Our target is a DUF2750 domain-containing protein from Spartinivicinus. The site we are looking at combines helices, strands and loops, with greasy side chains lying among charged ones.

Here is the target sequence: MQSPLSDDLATIITWPRLKRYCYFFEEAVSTNQVWALFRENWAIEQSNGYHIFPLWPNEAFTTICAVKQWQNFNPIQFNIKTVLGELIPILDNNLWFPSIFQTPFDRGTIINTQLLKDDLLDLM

And here is the starting binder, a nanobody: EVQLVESGGGLVQAGGSLRLSCAASGFFLRLFTMDWYRQAPGKQRVVVASISRRGGTYYSNSVKGRFTISRDNAKNTVYLQMNSLKPEDTAVYYCAAKNRGWIFDDEDIYWGQGTQVTVSS

The predicted pose of the binder on its target:
């Protein structure tokens, strides 16, 4: 809330969900980075009977969402190989659904792991 | 500003050809199934052609063999080549990006504004 935001960050967090979805995948592929929040356990949100695992395109967007129940959570980086080989199996085994690029003001796009895999591979 | 903008419509004689274009901004077409719909006067909007993100195509029986859908992901554009046009092809043609069944689906289909195609006899 009080952190100075770059012009790009301040602009991008106002984008519609679909635009943030596309941005996430382009950034993930170009930087080989996917981010999540962790402290003793992964940051998980419950909504409408689903367990939601948030993912972000970089550390800055992740950090601004480390608020409230996630206040002391730390950003953790995956590379795409780790997402495909390790994270996705964890999500499947727990029935957790990725949420693509939520902000403090808007939920992410909630997808199944097959779509996460397909969209990463389509842009590689 | 997520947009789909169709172009290339117009008036054409029966037997003629037109090529419609649909340009997207604010998102990547390559991640979506893209459809062309048409709405004739007094009728419901119906799909005439579809192309999956992996290139599989579908055509309604009324246009099969005459229309070809294609995509150019580098230009973020989808096309509809319309050959052997008939007066019954007269309609407003719409480009649509189809949602792939996201879990909380408040954005099922994104529509363009449409482009008029009129086929005179």
């Amino acid at each position: 809330m009080q952190s100075p935001l770059s012009d790009d960050l301040a602009t991008i967090i106002t984008w519609p969900r679909l635009k943030r979805y596309c941005y996430f995948f382009e950034e993930a592929v170009s930087t080989n980075q996917v981010w999540a929040l962790f402290r003793e356990n992964w940051a998980i949100e419950q909504s409408n009977g689903y367990h939601i695992f948030p993912l972000w395109p970089n550390e800055a967007f992740t950090t601004i969402c480390a608020v409230k129940q996630w206040q002391n959570f730390n950003p953790i980086q995956f590379n795409i190989k780790t997402v495909l080989g390790e994270l996705i199996p964890i999500l499947d085994n727990n029935l957790w659904f990725p949420s693509i690029f939520q902000t403090p003001f808007d939920r992410g796009t909630i997808i199944n792991t097959q779509l996460l895999k397909d969209d990463l591979l389509d842009l590689m | 500003e997520v947009q789909l903008v169709e172009s290339g419509g117009g008036l054409v004689q029966a037997g003629g050809s037109l090529r419609l274009s649909c340009a997207a901004s604010g998102f990547f077409l390559r991640l979506f199934t893209m459809d062309w719909y048409r709405q004739a006067p007094g009728k419901q909007r119906v799909v005439v052609a579809s192309i999956s993100r992996r290139g599989g195509t579908y055509y309604s029986n009324s246009v099969k063999g005459r229309f070809t859908i294609s995509r150019d992901n580098a230009k973020n554009t989808v096309y509809l080549q319309m050959n052997s046009l008939k007066p019954e092809d007269t309609a407003v043609y719409y480009c649509a990006a189809k949602n792939r069944g996201w879990i909380f689906d408040d954005e099922d289909i994104y529509w363009g504004q449409g482009t008029q195609v009129t086929v005179s006899s």

Numbering runs sequentially along each chain, with no antibody scheme. All the structures and binding effects are computed rather than measured, so they may be mistaken.

At the start, the binder's CDR1 lies against target L18, C22 and L123. CDR2 faces the target's acidic D118, D119 and D122, while CDR3 reaches target Y50, I110 and I111. Each design builds on the best so far, which we call the current lead.

We begin with R53K in CDR2, which scores far above the starting design. The arginine forms salt bridges with target D119 and D122 and a hydrogen bond to the backbone of D118. Lysine keeps only the D119 bridge, while binder L31 gains contact with target C22. These contacts don't readily explain so large a gain. This becomes the current lead.

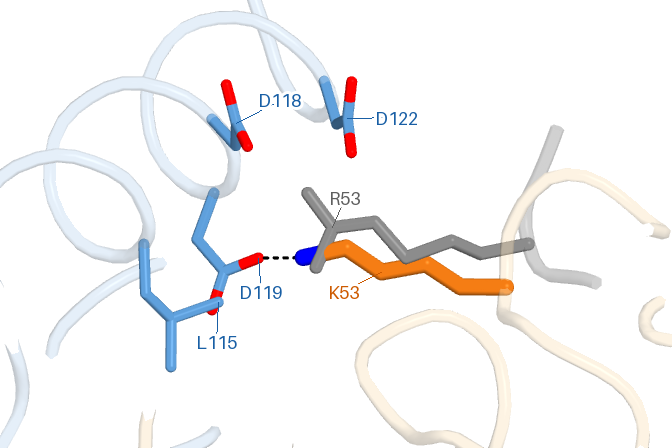
R53K beside target D118, D119 and D122, with the old side chain gray, the new one orange and target residues blue. Each close-up shows one of several predicted models, with close polar atoms joined by dashes; some don't hold up in repeat predictions, and the text doesn't count them.

L31V, in CDR1, is expected to hurt. Leucine spans target Y21, C22, F25, D119 and L123, whereas valine reaches only C22 and L123. It is probably too short for this surface, and new polar contacts from binder R30 and N99 do not make up the difference. We keep leucine.

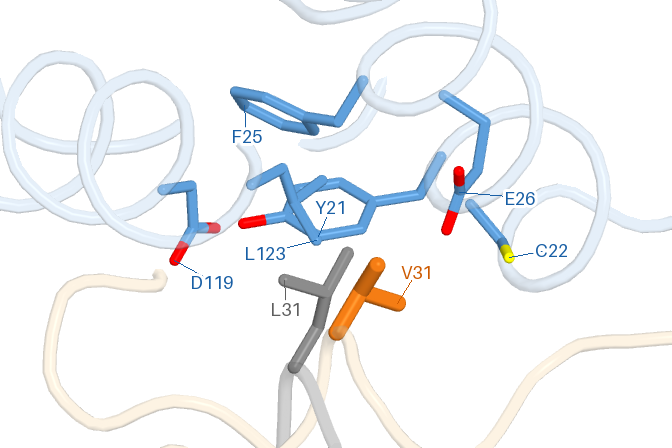
L31V with target Y21, C22, F25, D119 and L123.

F28L+K53R scores below the current lead and is set aside. In CDR1, L28 keeps phenylalanine's contacts with target C22 and E26 and adds L123. The restored arginine bridges target D119 and D122, while binder L31 loses target Y21. Given the earlier comparison at position 53, arginine is the likelier cause.

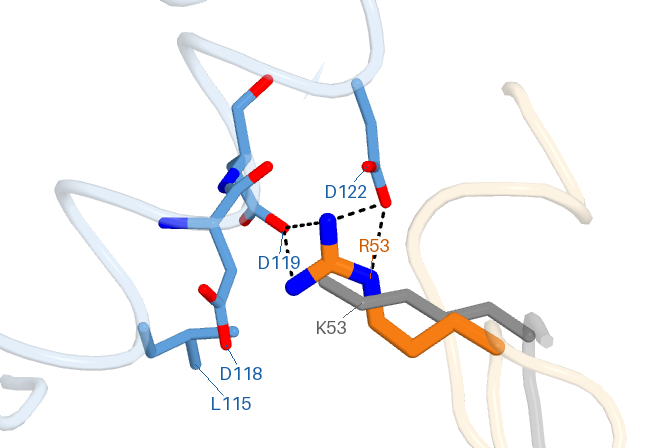
K53R near target D118, D119 and D122.

With F32E+N99I, the design scores far below the current lead. Binder F32 in CDR1 normally rests on target L18, Y21 and C22, and N99 in CDR3 touches target L115. After the substitutions, the nanobody cannot be placed reliably. Putting a charge against a greasy patch is a plausible cost, but we cannot separate the two changes.

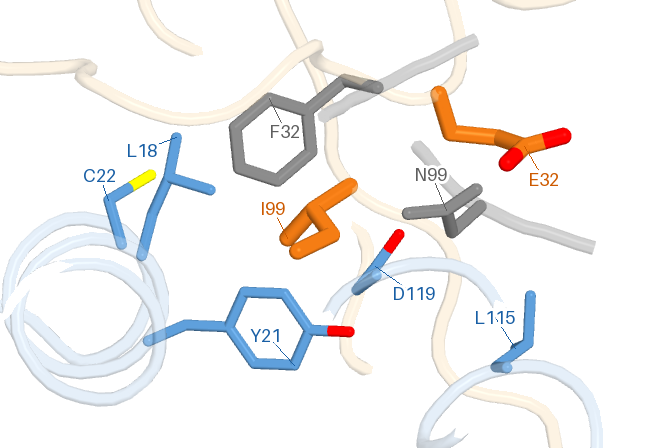
F32E+N99I among target L18, Y21, C22 and L115.

L31V+F32Y is expected to hurt badly. Valine again gives up target Y21, F25 and D119. Tyrosine keeps the ring's contacts and adds hydrogen bonds to the target backbone at L18 and C22. Yet the drop is larger than with L31V alone, which suggests that the hydroxyl carries a cost, at least next to valine.

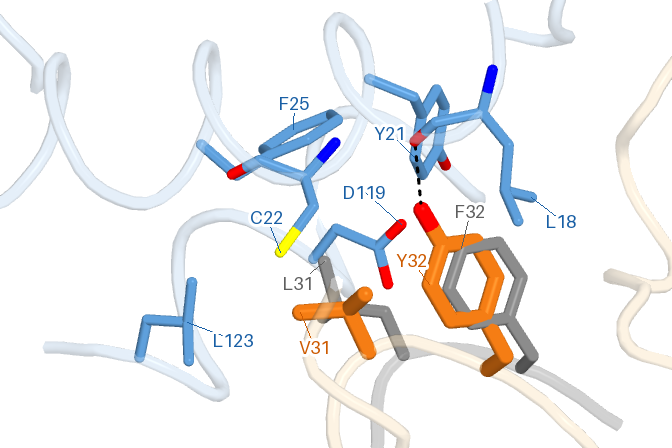
L31V+F32Y against target L18, Y21, C22 and L123.

Over in CDR3, F104D scores far below the current lead. The phenylalanine nestles against target N48, Y50, R107 and I110, and with aspartate no dependable binding arrangement emerges. You might expect an acid to suit that arginine, but the broad, nonpolar ring appears to matter more.

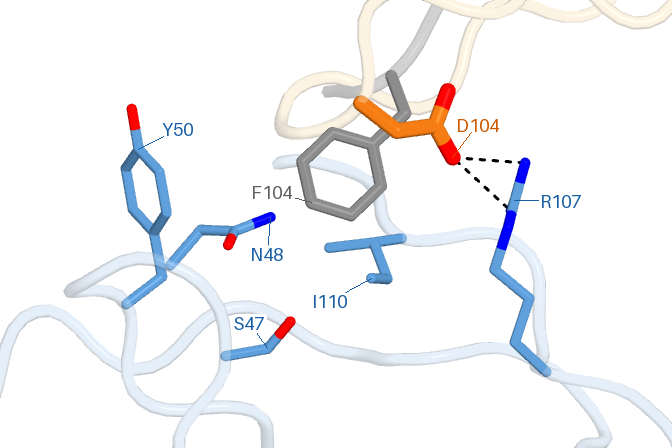
F104D with target N48, Y50, R107 and I110.

Next is F27W+E107D, which is expected to hurt. In CDR1, F27 touches target L18 and C22, and the bulkier tryptophan holds only L18. In CDR3, the shortened acid keeps its salt bridge to target R107. The visible loss is at binder position 27, though either substitution could contribute.

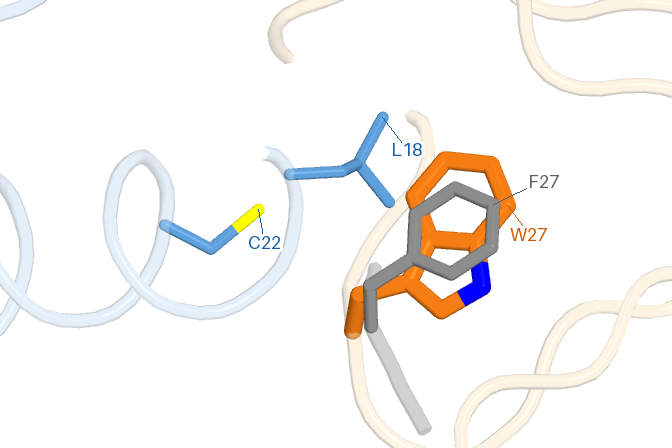
F27W next to target L18 and C22.

K53I scores far below the current lead. Isoleucine cannot make lysine's salt bridge to target D119, and the modelled complex becomes uncertain. A branched, greasy side chain presumably has little to offer this acidic stretch of helix, so lysine stays.

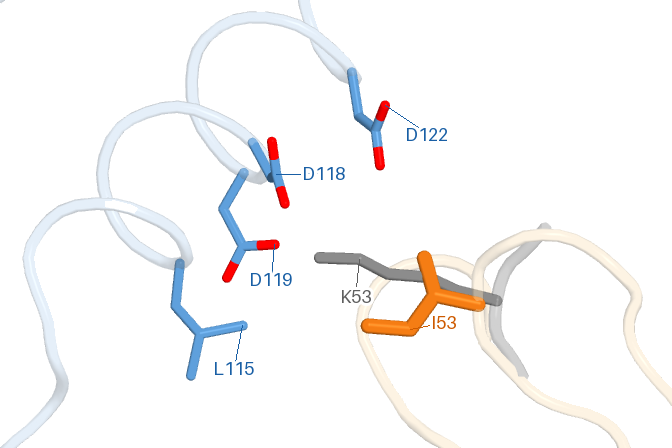
K53I facing target D118, D119 and D122.

The pair F28K+N99Y is expected to hurt a great deal. It replaces the ring lying on target C22 and E26 with a charged chain, and puts a large ring where asparagine meets target L115. No trustworthy placement results, so lost packing and crowding both remain guesses.

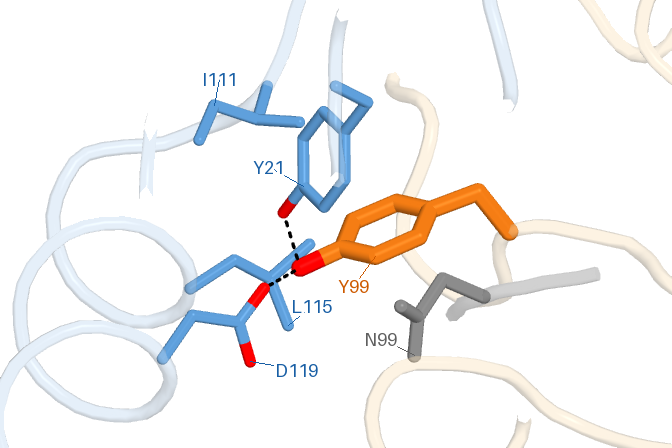
N99Y amid target Y21, I111, L115 and D119.

F104D+D108F, both in CDR3, scores far below the current lead. Gone are the ring against target Y50 and I110 and the acid that bridges target R17 and R107, and the binder's position is again unresolved. Since F104D does this by itself, we learn little about D108F.

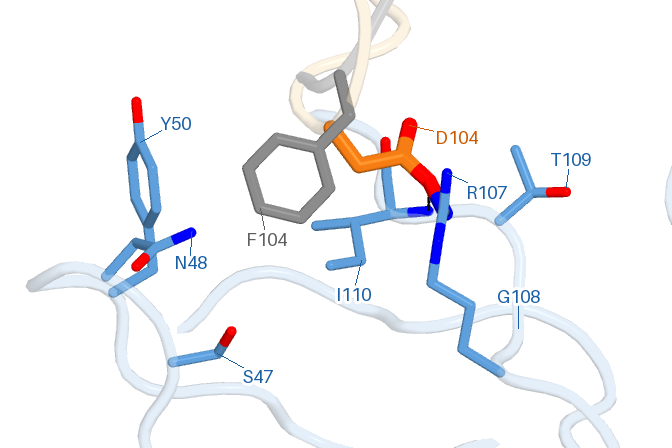
F104D alongside target Y50, R107, T109 and I110.

Back in CDR1, F27Y is expected to hurt substantially. The ring stays on target L18 but trades C22 for K19, and the binder's framework residue V2 loses target P16. One added hydroxyl seems enough to shift how this edge of the nanobody sits.

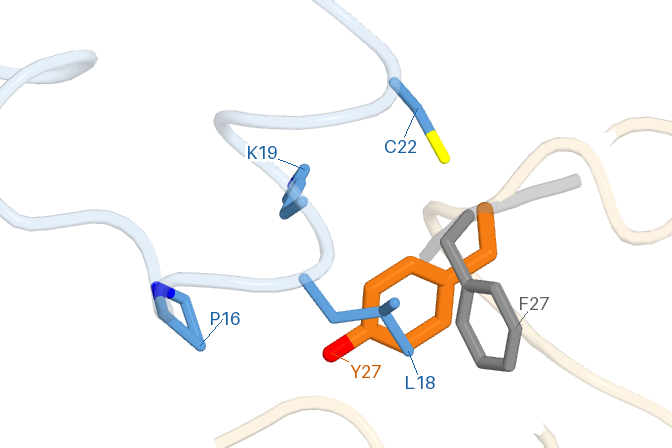
F27Y with target P16, L18, K19 and C22.

The design carrying D108Q scores far below the current lead. Aspartate's salt bridges to target R17 and R107 disappear, and glutamine finds no lasting partner. Binder E107 also loses target R107, and binder F32 loses target Y21, although W102 and F104 in CDR3 gain packing. With so much moving, we cannot pin the result on charge alone.

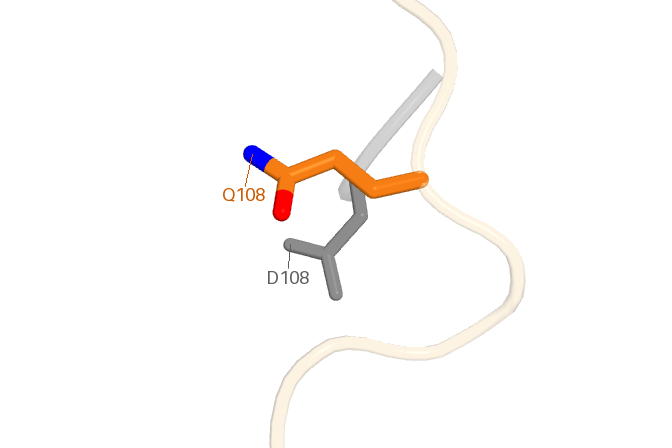
D108Q, with the old binder laid onto the new pose and no target residue near enough to draw.

Now take F28L+D108F, which scores above the current lead. Leucine adds target L123 to the contacts with C22 and E26, while F108 gives up both salt bridges and makes no stable contact. Elsewhere, binder W102 gains target Y21 and I111, and binder F104 gains a backbone hydrogen bond to target R107, though the binder's V2 and L31 lose some packing. CDR3 may be settling more favorably, but neither substitution is tested alone. We carry both forward, and see that those salt bridges are dispensable in this setting.

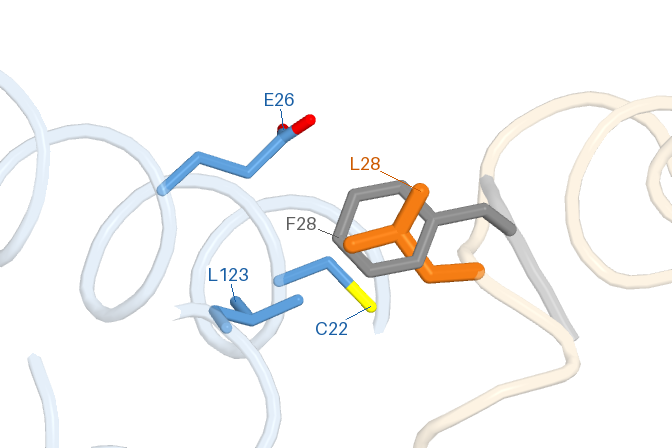
F28L beside target C22, E26 and L123.

On that background, R30Y+G101S is expected to hurt severely. Binder R30 in CDR1 hydrogen-bonds to the backbone of target D122 and leans on L123, while G101 in CDR3 just grazes target I110, I111, N112 and L115. The altered binder has no convincing placement. Losing arginine's bond or glycine's flexibility could each be responsible.

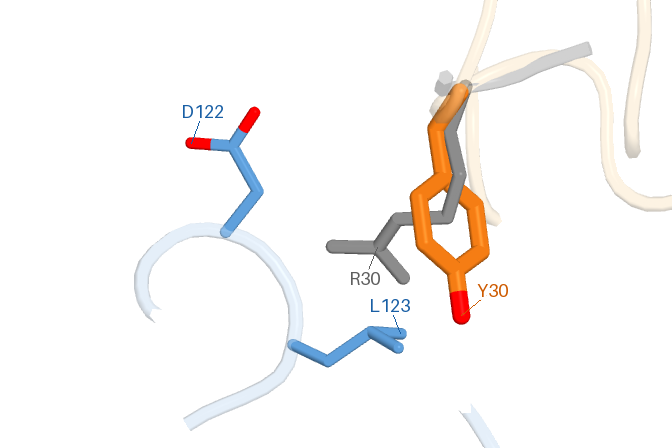
R30Y near target D122 and L123.

Y110R, at the end of CDR3, is expected to help. In the current lead the tyrosine has no consistent target contact, and arginine only brushes target L18, so the contacts leave the gain unexplained. The substitution joins the current lead.

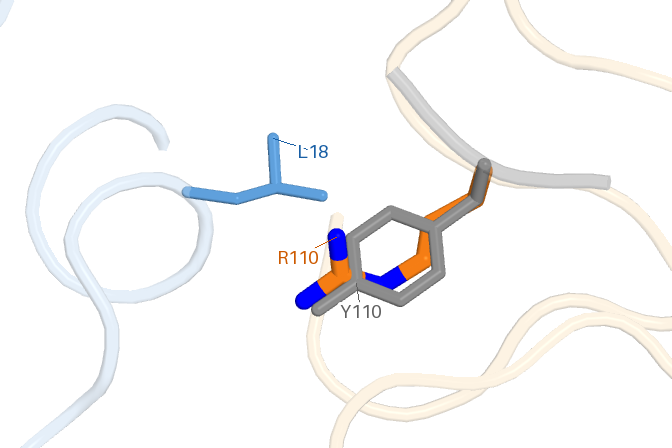
Y110R with target L18.

F27H+R110F scores far below this updated design. Histidine leaves target L18 for K19, while the new phenylalanine settles onto L18. Binder L28 loses target C22 and binder F104 loses its backbone hydrogen bond, despite new contacts from N99 and G101 in CDR3. The move toward target K19 recalls F27Y, though both substitutions may matter.

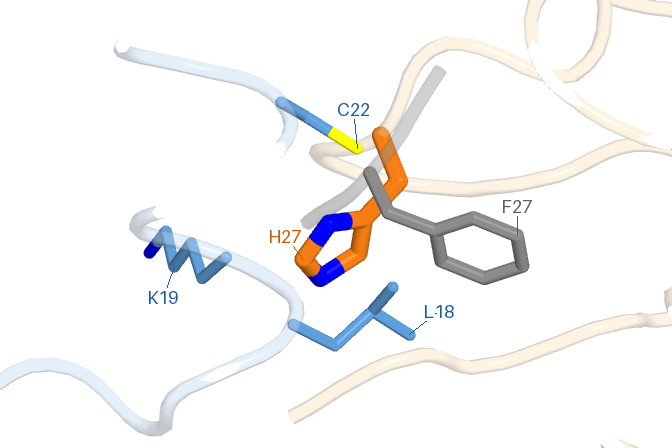
F27H by target L18, K19 and C22.

F27I+L31R, both in CDR1, is expected to hurt heavily. It removes the ring on target L18 and puts a charge where leucine meets target Y21, D119 and L123. The prediction no longer settles on a reliable complex. Disrupted nonpolar packing is a reasonable inference, without telling us which change costs more.

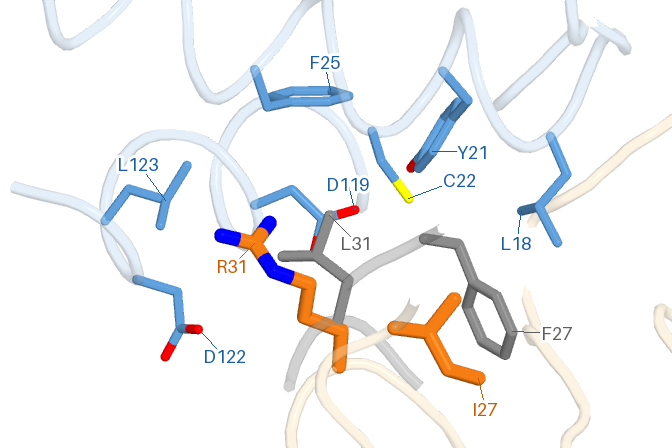
F27I+L31R among target L18, Y21, C22, D119 and L123.

The best design overall is therefore F28L+R53K+D108F+Y110R, which scores far above the start and has a confidently predicted interface.

Here is its sequence: EVQLVESGGGLVQAGGSLRLSCAASGFLLRLFTMDWYRQAPGKQRVVVASISKRGGTYYSNSVKGRFTISRDNAKNTVYLQMNSLKPEDTAVYYCAAKNRGWIFDDEFIRWGQGTQVTVSS

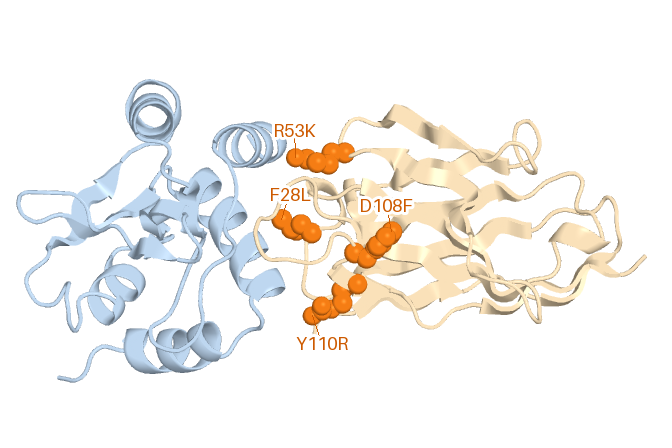
The whole final complex, with the target pale blue, the binder pale orange and side chains that differ from the start as orange spheres.

So what does this target want? The predictions favor a nonpolar CDR1 face, with binder F27, L28, L31 and F32 covering target L18, Y21, C22 and L123. They favor positive side chains toward target D119 and D122, with lysine preferred at binder position 53, supported by the binder's R30 and R54.

In CDR3, they favor keeping the ring at position 104 against target Y50 and I110. Beside it, binder W102 and I103 supply more packing, and I103 pairs its backbone with that of target I110, though neither binder position is varied. The binder's F108 and R110 belong to the favored combination without making firm contacts of their own.

What the predictions discourage is shortening binder L31, adding hydroxyls or charges to that greasy CDR1 face, putting an acid at position 104, or replacing the lysine at 53 with a greasy residue. And an extra salt bridge or hydrogen bond, taken alone, is a poor guide to which design will score higher.